# Nanobody against Kocuria ImmA/IrrE metallo-endopeptidase: substitution trials

Target (ImmA/IrrE family metallo-endopeptidase from Kocuria, possibly one domain of it): MFGPWAITHERGIEVIRLPLRHLSGYTDGRRIWLDQHLTATEARCTLTHELIHLARGHDQHQPPAVEDRVRADTARLLVPWAAITAQAGSQLNTWHLA

Starting design (nanobody, 123 residues): QVQLQESGGGLVQPGGSLRLSCAASGDISGIAYVGWYRQAPGHQRELVAVKLSDRHTEYTESVKGRFTISRDNARKMVYLQMNSLKPEDTAVYYCNAGRPDADSPYGYNIQYWGQGTQVTVSS

The predicted pose of the binder on its target:
């Protein structure tokens, strides 16, 4: 089960919540900033997204294709395959830990 | 501890310019963002501008293209250059800064606020 908050604590990555107007999250390659109005689920998703950027050495805005790949990889980390298999015949929403 | 003090407010005609200054004192190491908020009579305090890094700045839509936030870490200063001022920009402007709270596991921060400076745009 993926825990992005635990990763930030283990790795000493500073995360700061504040009002953001145009982004849900941002990283400069060292710190992560999140919009303070995100729900817990949104913050988990956004934090995971920014952690992937940081892990890949992205320290500025990335092109749309790079952003699309990060978004896809975020989903792979957060969607549990077992929950999909347990929901026979219907597409299950992605699970997110609260 | 960080203390913030604004200056540069005043009365200005529509279309005019002002530059607000915010002097920081104390230990500014670890400050992760700086910003400006404003509050007009009868309104909630609203974000005007925030600067996260040398390369990322955000503005509320009504001031975009007219206002510029900047930061001078060597002088411990934050500025707001306000051009093409309109009557609706009339408000008390507050300097703001935040840093990570080492005791918080979820990104809560410690914020610092100035006392505010009045900007009045009127004929």
């Amino acid at each position: 089960m993926f825990g992005p908050w635990a990763i930030t604590h283990e790795r000493g990555i500073e995360v700061i919540r504040l009002p953001l107007r145009h982004l849900s999250g941002y990283t400069d390659g060292r710190r992560i900033w999140l919009d303070q109005h995100l729900t817990a689920t949104e913050a988990r998703c956004t934090l995971t997204h920014e952690l992937i950027h940081l892990a890949r050495g992205h320290d500025q805005h990335q092109p749309p294709a790079v952003e699309d790949r990060v978004r896809a990889d975020t989903a792979r980390l957060l969607v549990p395959w077992a929950a999909i298999t347990a929901q026979a015949g219907s597409q299950l929403n992605t699970w997110h830990l609260a | 501890q960080v203390q913030l003090q604004e200056s540069g407010g005043g009365l200005v005609q529509p279309g005019g310019s002002l530059r607000l200054s915010c002097a920081a004192s104390g230990d500014i190491s670890g400050i992760a963002y700086v910003g400006w908020y404003r509050q007009a009579p009868g309104h909630q305090r609203e974000l005007v501008a925030v600067k996260l890094s040398d390369r990322h700045t955000e503005y509320t839509e009504s001031v975009k293209g007219r206002f510029t936030i900047s930061r001078d870490n060597a002088r411990k200063m934050v500025y707001l250059q306000m051009n093409s001022l309109k009557p609706e920009d009339t408000a008390v402007y507050y300097c703001n800064a935040g840093r990570p709270d080492a005791d918080s596991p979820y990104g809560y921060n410690i914020q610092y606020w100035g006392q505010g400076t009045q900007v009045t745009v009127s004929s």

Structures and binding outcomes alike were computed from modelled complexes of the nanobody and its target; nothing here was measured. Residues are numbered sequentially along each chain. "The template" is the best design so far, at first the starting design.

## Trial 1: L52I

The first substitution, L52I, fell in CDR2 of the binder. Leu52 packed against four target residues, Leu18, Leu20, Tyr26 and Trp33, and so filled a greasy pocket with a purely hydrophobic side chain.

Mutant L52I; target binding predicted to be strongly diminished. The template kept Leu52. The model did not settle on a trustworthy placement for the variant, so its contacts could not be read. Isoleucine is as hydrophobic as leucine and about the same size, so the likely problem was its different branching, and hence its shape.

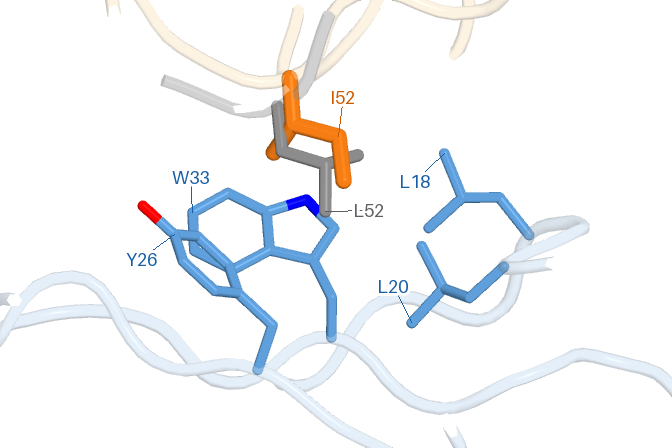
L52I in close-up, with the old side chain in gray, the new one in orange and the target's Leu18, Leu20, Tyr26 and Trp33 in blue. Each close-up shows one of several predicted models, with close polar atoms joined by dashes; only those that persist from model to model count as bonds in the text.

## Trial 2: H56W

H56W changed another CDR2 residue. His56 of the binder lay against the target's Leu23 and Tyr26, a medium-sized ring beside one aliphatic and one aromatic neighbor.

Introduced into the template, H56W was predicted to produce a loss in binding to the target, and it was not carried forward. No reliable position for Trp56 emerged. Tryptophan can stack on such neighbors, but it is much bulkier than histidine, and the space here was probably too small for it.

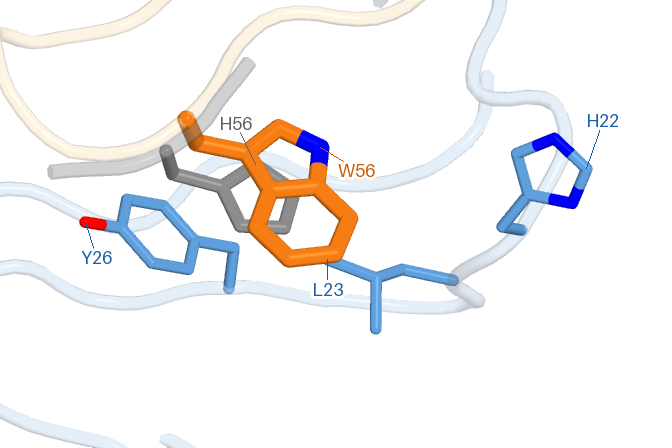
Close-up of H56W beside the target's His22, Leu23 and Tyr26.

## Trial 3: S53N

S53N also lay in CDR2. Ser53 of the binder hydrogen-bonded to the target's Tyr26 and packed against the same residue.

Curator note: with S53N in place, the binder was predicted to bind the target better. The substitution was carried forward, and Asn53 became part of the template. The listed contacts did not change: Asn53 still hydrogen-bonded to Tyr26 and packed against it. They therefore do not explain the gain, though asparagine's larger polar side chain may have filled the spot more fully.

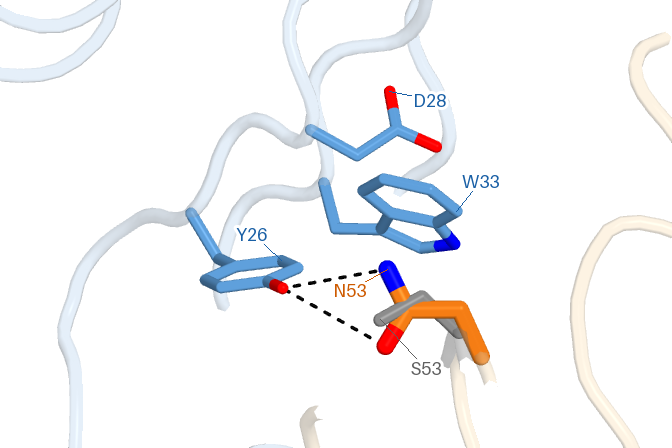
Close-up of S53N with the target's Tyr26, Asp28 and Trp33.

## Trial 4: G107V

G107V moved to CDR3. Gly107 has no side chain to offer; its contribution was a hydrogen bond between its own backbone and the backbone of the target's Arg17.

Affinity class for G107V, as predicted: compromised. The template kept Gly107. In the variant's model, Val107 held no lasting contact with the target, and the backbone pairing with Arg17 was gone. Valine's added bulk probably kept the two chains from coming as close as glycine had allowed.

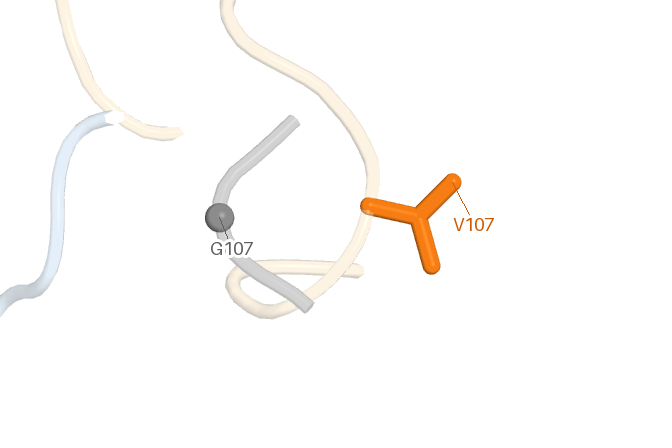
Close-up of G107V with the old binder laid onto the new pose; no target residue is close enough to be drawn.

## Trial 5: Y33R

Y33R replaced a CDR1 aromatic with a positively charged chain. Tyr33 of the binder packed against the target's Ile16 and Leu18, two aliphatic residues on a strand.

Flag on Y33R: possible affinity loss, and a large one by the prediction. The template stayed as it was. The variant gave no dependable pose from which to read new contacts. A likely reason is that arginine's charge is poorly matched to Ile16 and Leu18, which offer it no partner.

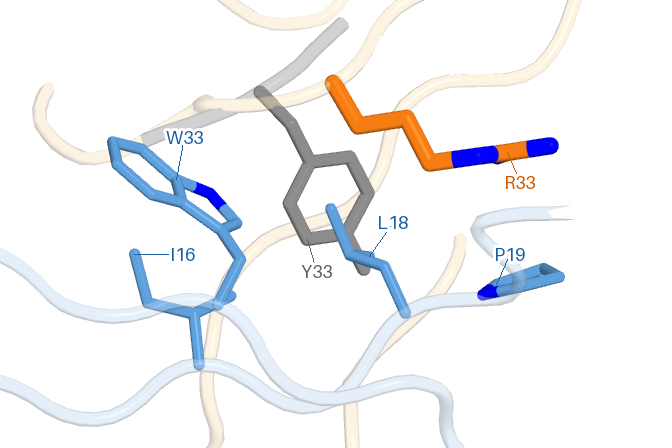
Close-up of Y33R with the target's Ile16, Leu18, Pro19 and Trp33.

## Trial 6: E58Y

E58Y returned to CDR2. The side chain of Glu58 hydrogen-bonded to the backbone of the target's Arg21 and His22, and also packed against Leu20, Arg21 and His22.

Mutant E58Y; target binding predicted to be strongly diminished. Glu58 remained in the template. The model could not place Tyr58 with any certainty. Tyrosine could have packed against this loop, but it lacks glutamate's negative charge, which probably suited a site next to the positively charged Arg21.

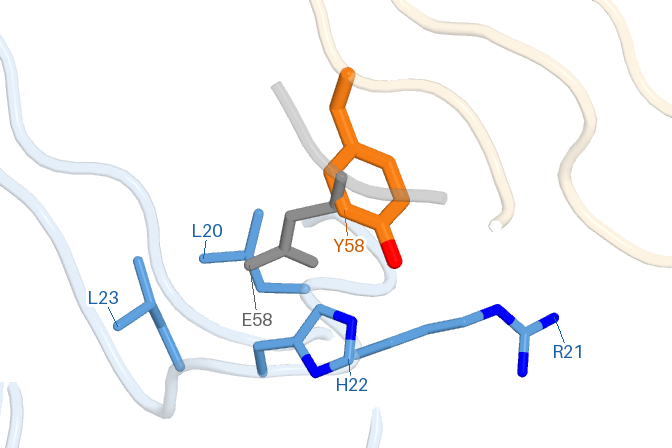
Close-up of E58Y with the target's Leu20, Arg21, His22 and Leu23.

## Trial 7: N53Q

N53Q revisited the position changed in trial 3. Asn53, now in the template, hydrogen-bonded to the target's Tyr26 and packed against it. Glutamine carries the same amide group on a chain one carbon longer.

Introduced into the template, N53Q was predicted to produce a large loss in binding to the target, so Asn53 stayed. The variant's pose was too uncertain to show where Gln53 went. Since the chemical group was unchanged, the extra length is the likeliest culprit.

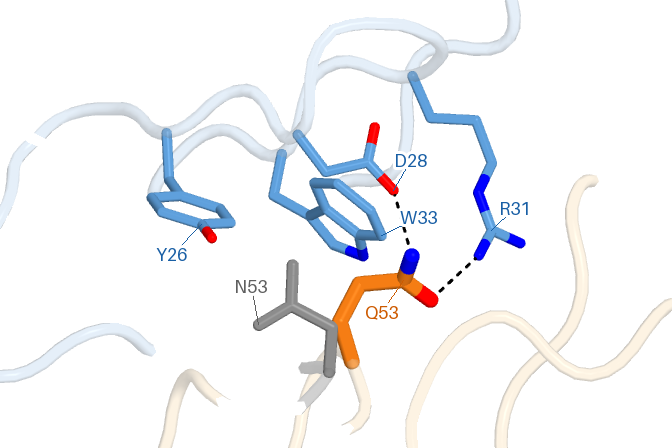
Close-up of N53Q with the target's Tyr26, Asp28, Arg31 and Trp33.

## Trial 8: G30D

G30D put an acidic side chain into CDR1. Gly30 of the binder touched the target through its backbone alone, which hydrogen-bonded to Arg31.

Curator note: with G30D in place, the binder was predicted to bind the target about the same. The template was left unchanged, with Gly30. Asp30 kept the backbone hydrogen bond to Arg31, and its side chain added no listed contact. An acid near an arginine might have been expected to help, but no salt bridge appeared in the model, which fits the flat result.

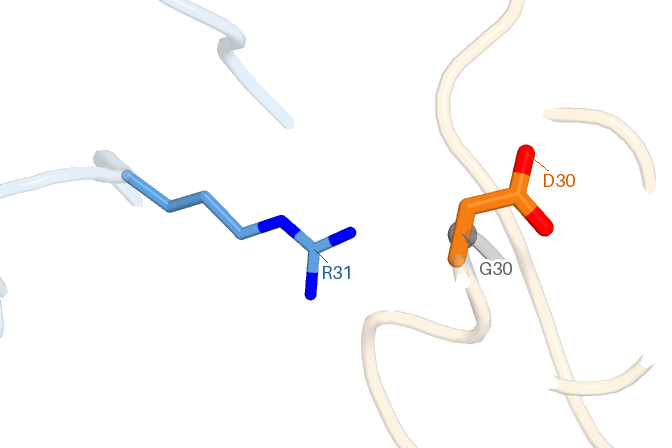
Close-up of G30D beside the target's Arg31.

## Trial 9: H56F

H56F tried a second aromatic at position 56 in CDR2, where the template's His56 packed against the target's Leu23 and Tyr26. Phenylalanine is closer to histidine in size than tryptophan is.

Affinity class for H56F, as predicted: essentially unaltered. His56 stayed in the template. Phe56 packed against the same two target residues. Nearby, the binder's Arg55 gained a salt bridge with the target's Asp59, while Leu52 and Glu58 lost their packing on Leu20. These shifts may have offset one another. Together with H56W, the trial suggests that a medium-sized ring fits here.

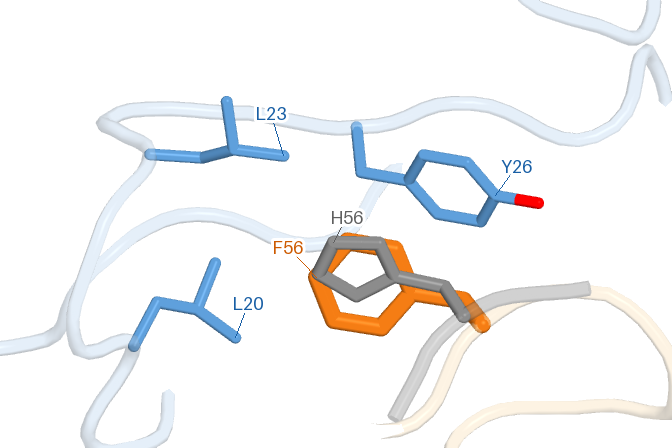
Close-up of H56F with the target's Leu20, Leu23 and Tyr26.

## Trial 10: G30R

G30R tested the opposite charge at position 30 in CDR1. In the template, Gly30 still contributed only its backbone hydrogen bond to the target's Arg31.

Flag on G30R: possible no-op for affinity, with predicted binding about the same. Gly30 was retained. Arg30 lost the backbone hydrogen bond and made only marginal contact with the target's Glu14 and Arg31. Attraction to the acidic residue and repulsion from the basic one may have roughly canceled out.

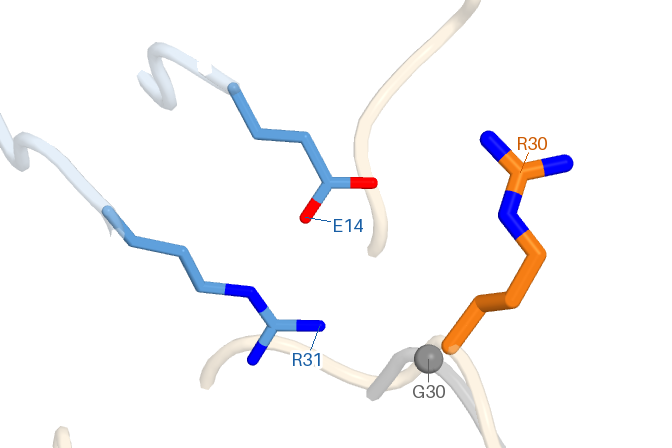
Close-up of G30R with the target's Glu14 and Arg31.

## Trial 11: P100H

P100H changed a CDR3 residue. Pro100 of the binder packed against the target's Glu14 and Ile16, but its ring had no polar group with which to use the exposed backbone nearby.

Mutant P100H; target binding predicted to be enhanced. The substitution was carried forward, giving a template with Asn53 and His100. His100 kept its packing on Glu14, gave up that on Ile16, and gained a side-chain hydrogen bond to the backbone of Val15. That new polar contact is the probable source of the gain.

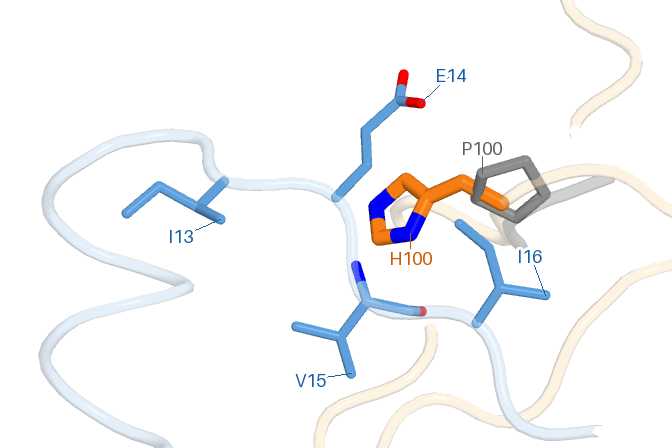
Close-up of P100H with the target's Ile13, Glu14, Val15 and Ile16.

## Trial 12: N109R

N109R lay further along CDR3. Asn109 of the binder packed against the target's Ile16, and its side chain hydrogen-bonded to the backbone of Arg17.

Introduced into the template, N109R was predicted to produce a gain in binding to the target. It was carried forward, so the template now held Asn53, His100 and Arg109. Arg109 kept both earlier contacts, extended its packing to Arg17 and Leu18, and added a hydrogen bond to Gln36. The binder's His100 also regained packing on Ile16. Arginine's greater length probably let it reach more of the surface while its polar end found a partner.

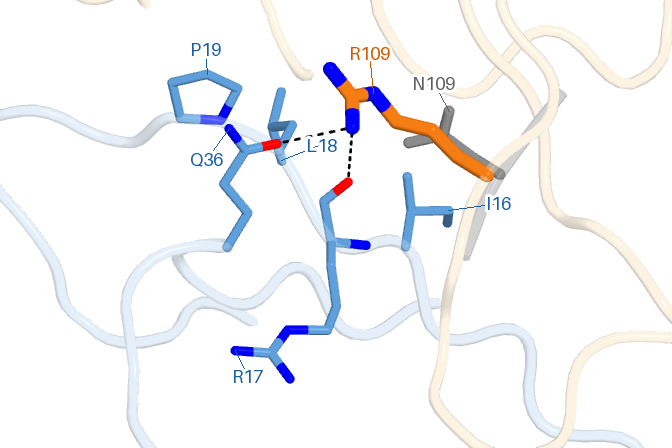
Close-up of N109R with the target's Ile16, Arg17, Leu18, Pro19 and Gln36.

## Trial 13: A32E

A32E placed a longer, acidic side chain in CDR1. Ala32 packed against the target's Ile16 and Arg31, while its backbone hydrogen-bonded to Trp33.

Curator note: with A32E in place, the binder was predicted to bind the target much worse. Ala32 was kept. No pose of the variant could be trusted, so the fate of those contacts is unknown. Arg31 might have welcomed a negative charge, but the small space filled by alanine probably could not take glutamate's bulk.

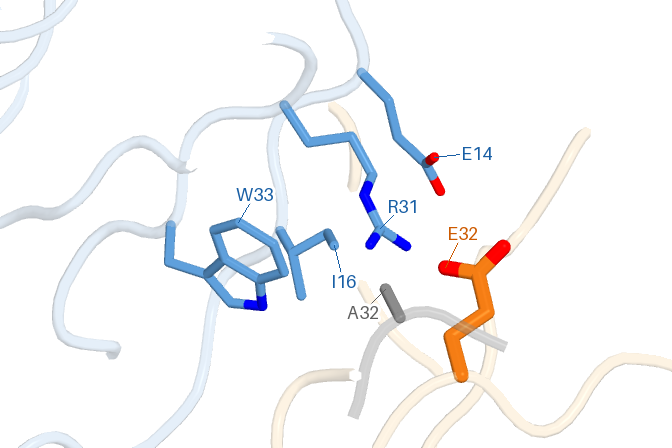
Close-up of A32E with the target's Glu14, Ile16, Arg31 and Trp33.

## Trial 14: P105E

P105E was a CDR3 substitution. Pro105 of the binder met the target only through its backbone, which hydrogen-bonded to His9.

Affinity class for P105E, as predicted: unaltered, or nearly so. The template kept Pro105. Glu105 made the same backbone hydrogen bond to His9, and its side chain added no listed contact. With the backbone doing the work, the side chain probably mattered little.

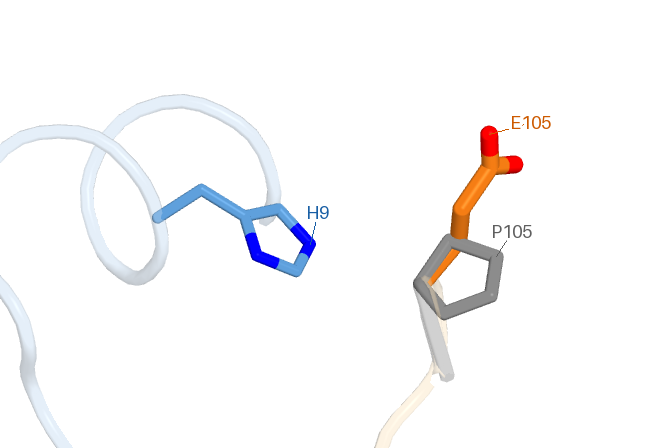
Close-up of P105E beside the target's His9.

## Trial 15: L52F

L52F brought a larger, aromatic side chain to position 52 in CDR2. The template's Leu52 packed against the target's Leu18, Leu20, Tyr26 and Trp33.

Flag on L52F: possible affinity loss, again a large one by the prediction. Leu52 stayed. The model offered no firm placement for Phe52. The ring is hydrophobic enough for the pocket but differs from leucine in size and shape. As with L52I, fit seems a likelier problem than polarity.

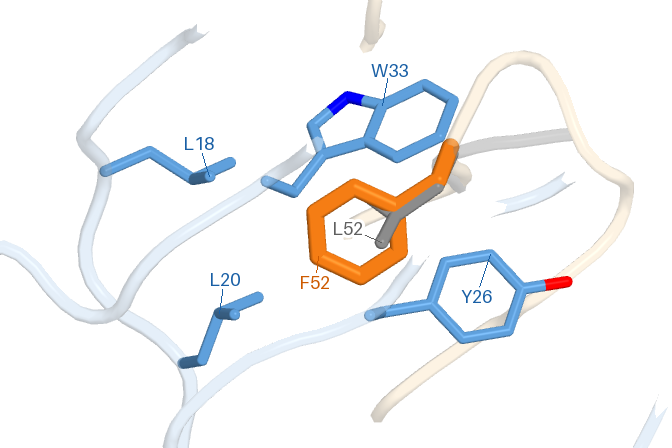
Close-up of L52F, the variant laid onto the earlier design's pose, with the target's Leu18, Leu20, Tyr26 and Trp33.

## Trial 16: S29R

S29R sat at the edge of the interface in CDR1, where Ser29 of the binder only grazed the target's Arg31.

Mutant S29R; target binding predicted to be more or less preserved. The template kept Ser29. Arg29 held no stable contact with the target. Its positive charge would not be expected to favor a place beside Arg31, and so little contact existed before that there was little to lose.

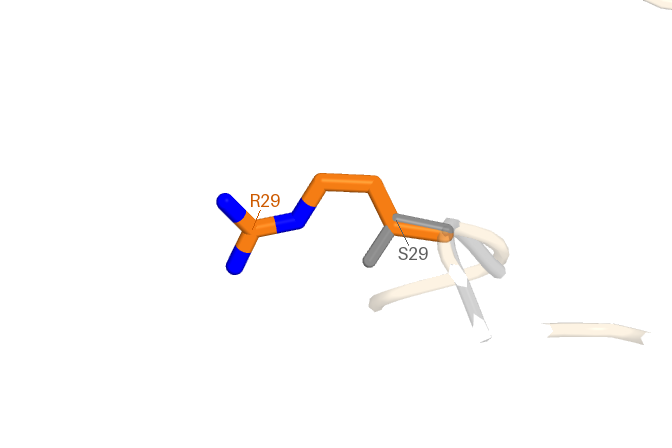
Close-up of S29R; no target residue is close enough to be drawn.

## Trial 17: E58R

E58R reversed the charge at position 58 in CDR2. The template's Glu58 packed against the target's Leu20 and His22, and its side chain hydrogen-bonded to the backbone of Arg21 and His22.

Introduced into the template, E58R was predicted to produce a large loss in binding to the target, and Glu58 was retained. The variant's contacts could not be established with confidence. Arginine can form hydrogen bonds too, but its positive charge next to the target's Arg21 was probably unfavorable.

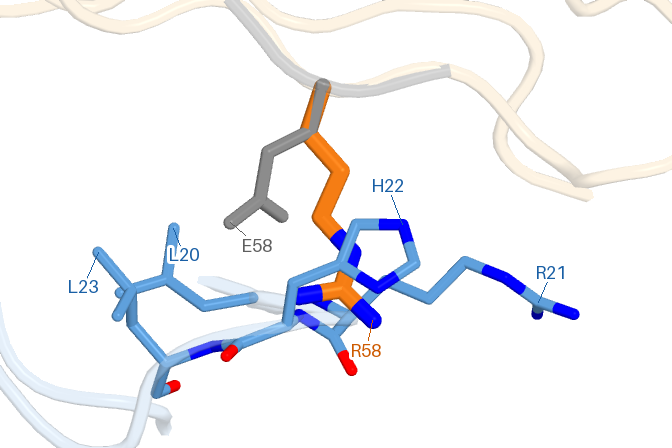
Close-up of E58R, the variant laid onto the earlier design's pose, with the target's Leu20, Arg21, His22 and Leu23.

## Trial 18: Y106F

Y106F removed a single hydroxyl group from CDR3. Tyr106 of the binder packed against the target's Trp5, with no hydrogen bond listed for its side chain.

Curator note: with Y106F in place, the binder was predicted to bind the target about the same. Tyr106 was kept. Phe106 packed against Trp5 just as tyrosine had, which suggests that the aromatic ring supplied the contact and the hydroxyl added little.

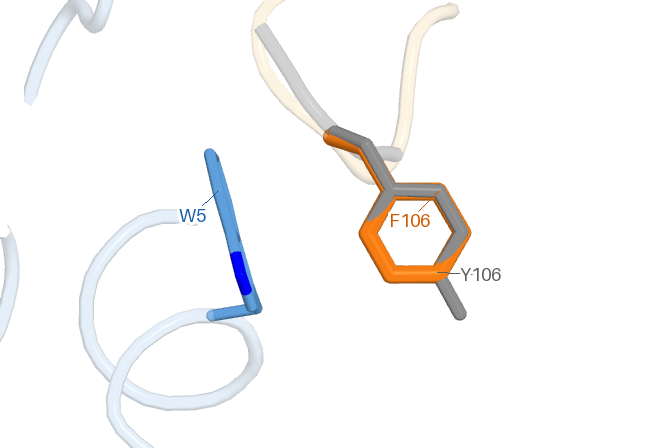
Close-up of Y106F beside the target's Trp5.

## Final design

The best design overall was the template carrying S53N, P100H and N109R. It was predicted to bind far better than the starting design, with moderate confidence in its modelled interface.

Final design: QVQLQESGGGLVQPGGSLRLSCAASGDISGIAYVGWYRQAPGHQRELVAVKLNDRHTEYTESVKGRFTISRDNARKMVYLQMNSLKPEDTAVYYCNAGRHDADSPYGYRIQYWGQGTQVTVSS

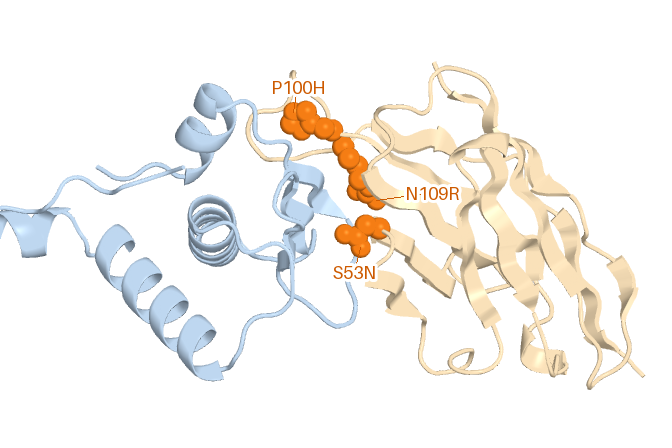
The whole final complex, with the target in pale blue, the binder in pale orange and the side chains that differ from the start as orange spheres.

## What this target wants from a binder

The predictions favor a snug hydrophobic center. Leucine at position 52 suits the pocket formed by the target's Leu18, Leu20, Tyr26 and Trp33, and neither isoleucine nor phenylalanine could replace it. Close by, Tyr33 and Ala32 rest on Ile16. The one charged substitution tried at each was predicted to be very costly, so an aromatic at 33 and a small residue at 32 are the safer choices.

Around that center, polar groups need the right length and charge. Asparagine at 53 was favored over both serine and glutamine beside Tyr26, though the contacts do not show why it surpassed serine. Glutamate at 58 suits the backbone of Arg21 and His22; tyrosine and arginine both fared far worse there. At 56, histidine and phenylalanine were about equal, while tryptophan appeared too large.

In CDR3, the predictions favor side chains that reach the target's strand and its surroundings: histidine at 100 for the backbone of Val15, and arginine at 109 for Arg17 and Gln36. Each gained on its own when added to the template, although Arg109 was tested only with His100 already present. Glycine at 107 is best left alone, since valine cost the backbone pairing with Arg17. An aromatic at 106 is enough to cover Trp5.

Positions 29, 30 and 105 tolerated the changes tried, but none of those changes helped. Charge added there without a firm partner brought no predicted benefit. The main things to avoid are altered shape at 52, charge at 32 or 33, loss of the acid at 58, and extra bulk at 53, 56 or 107.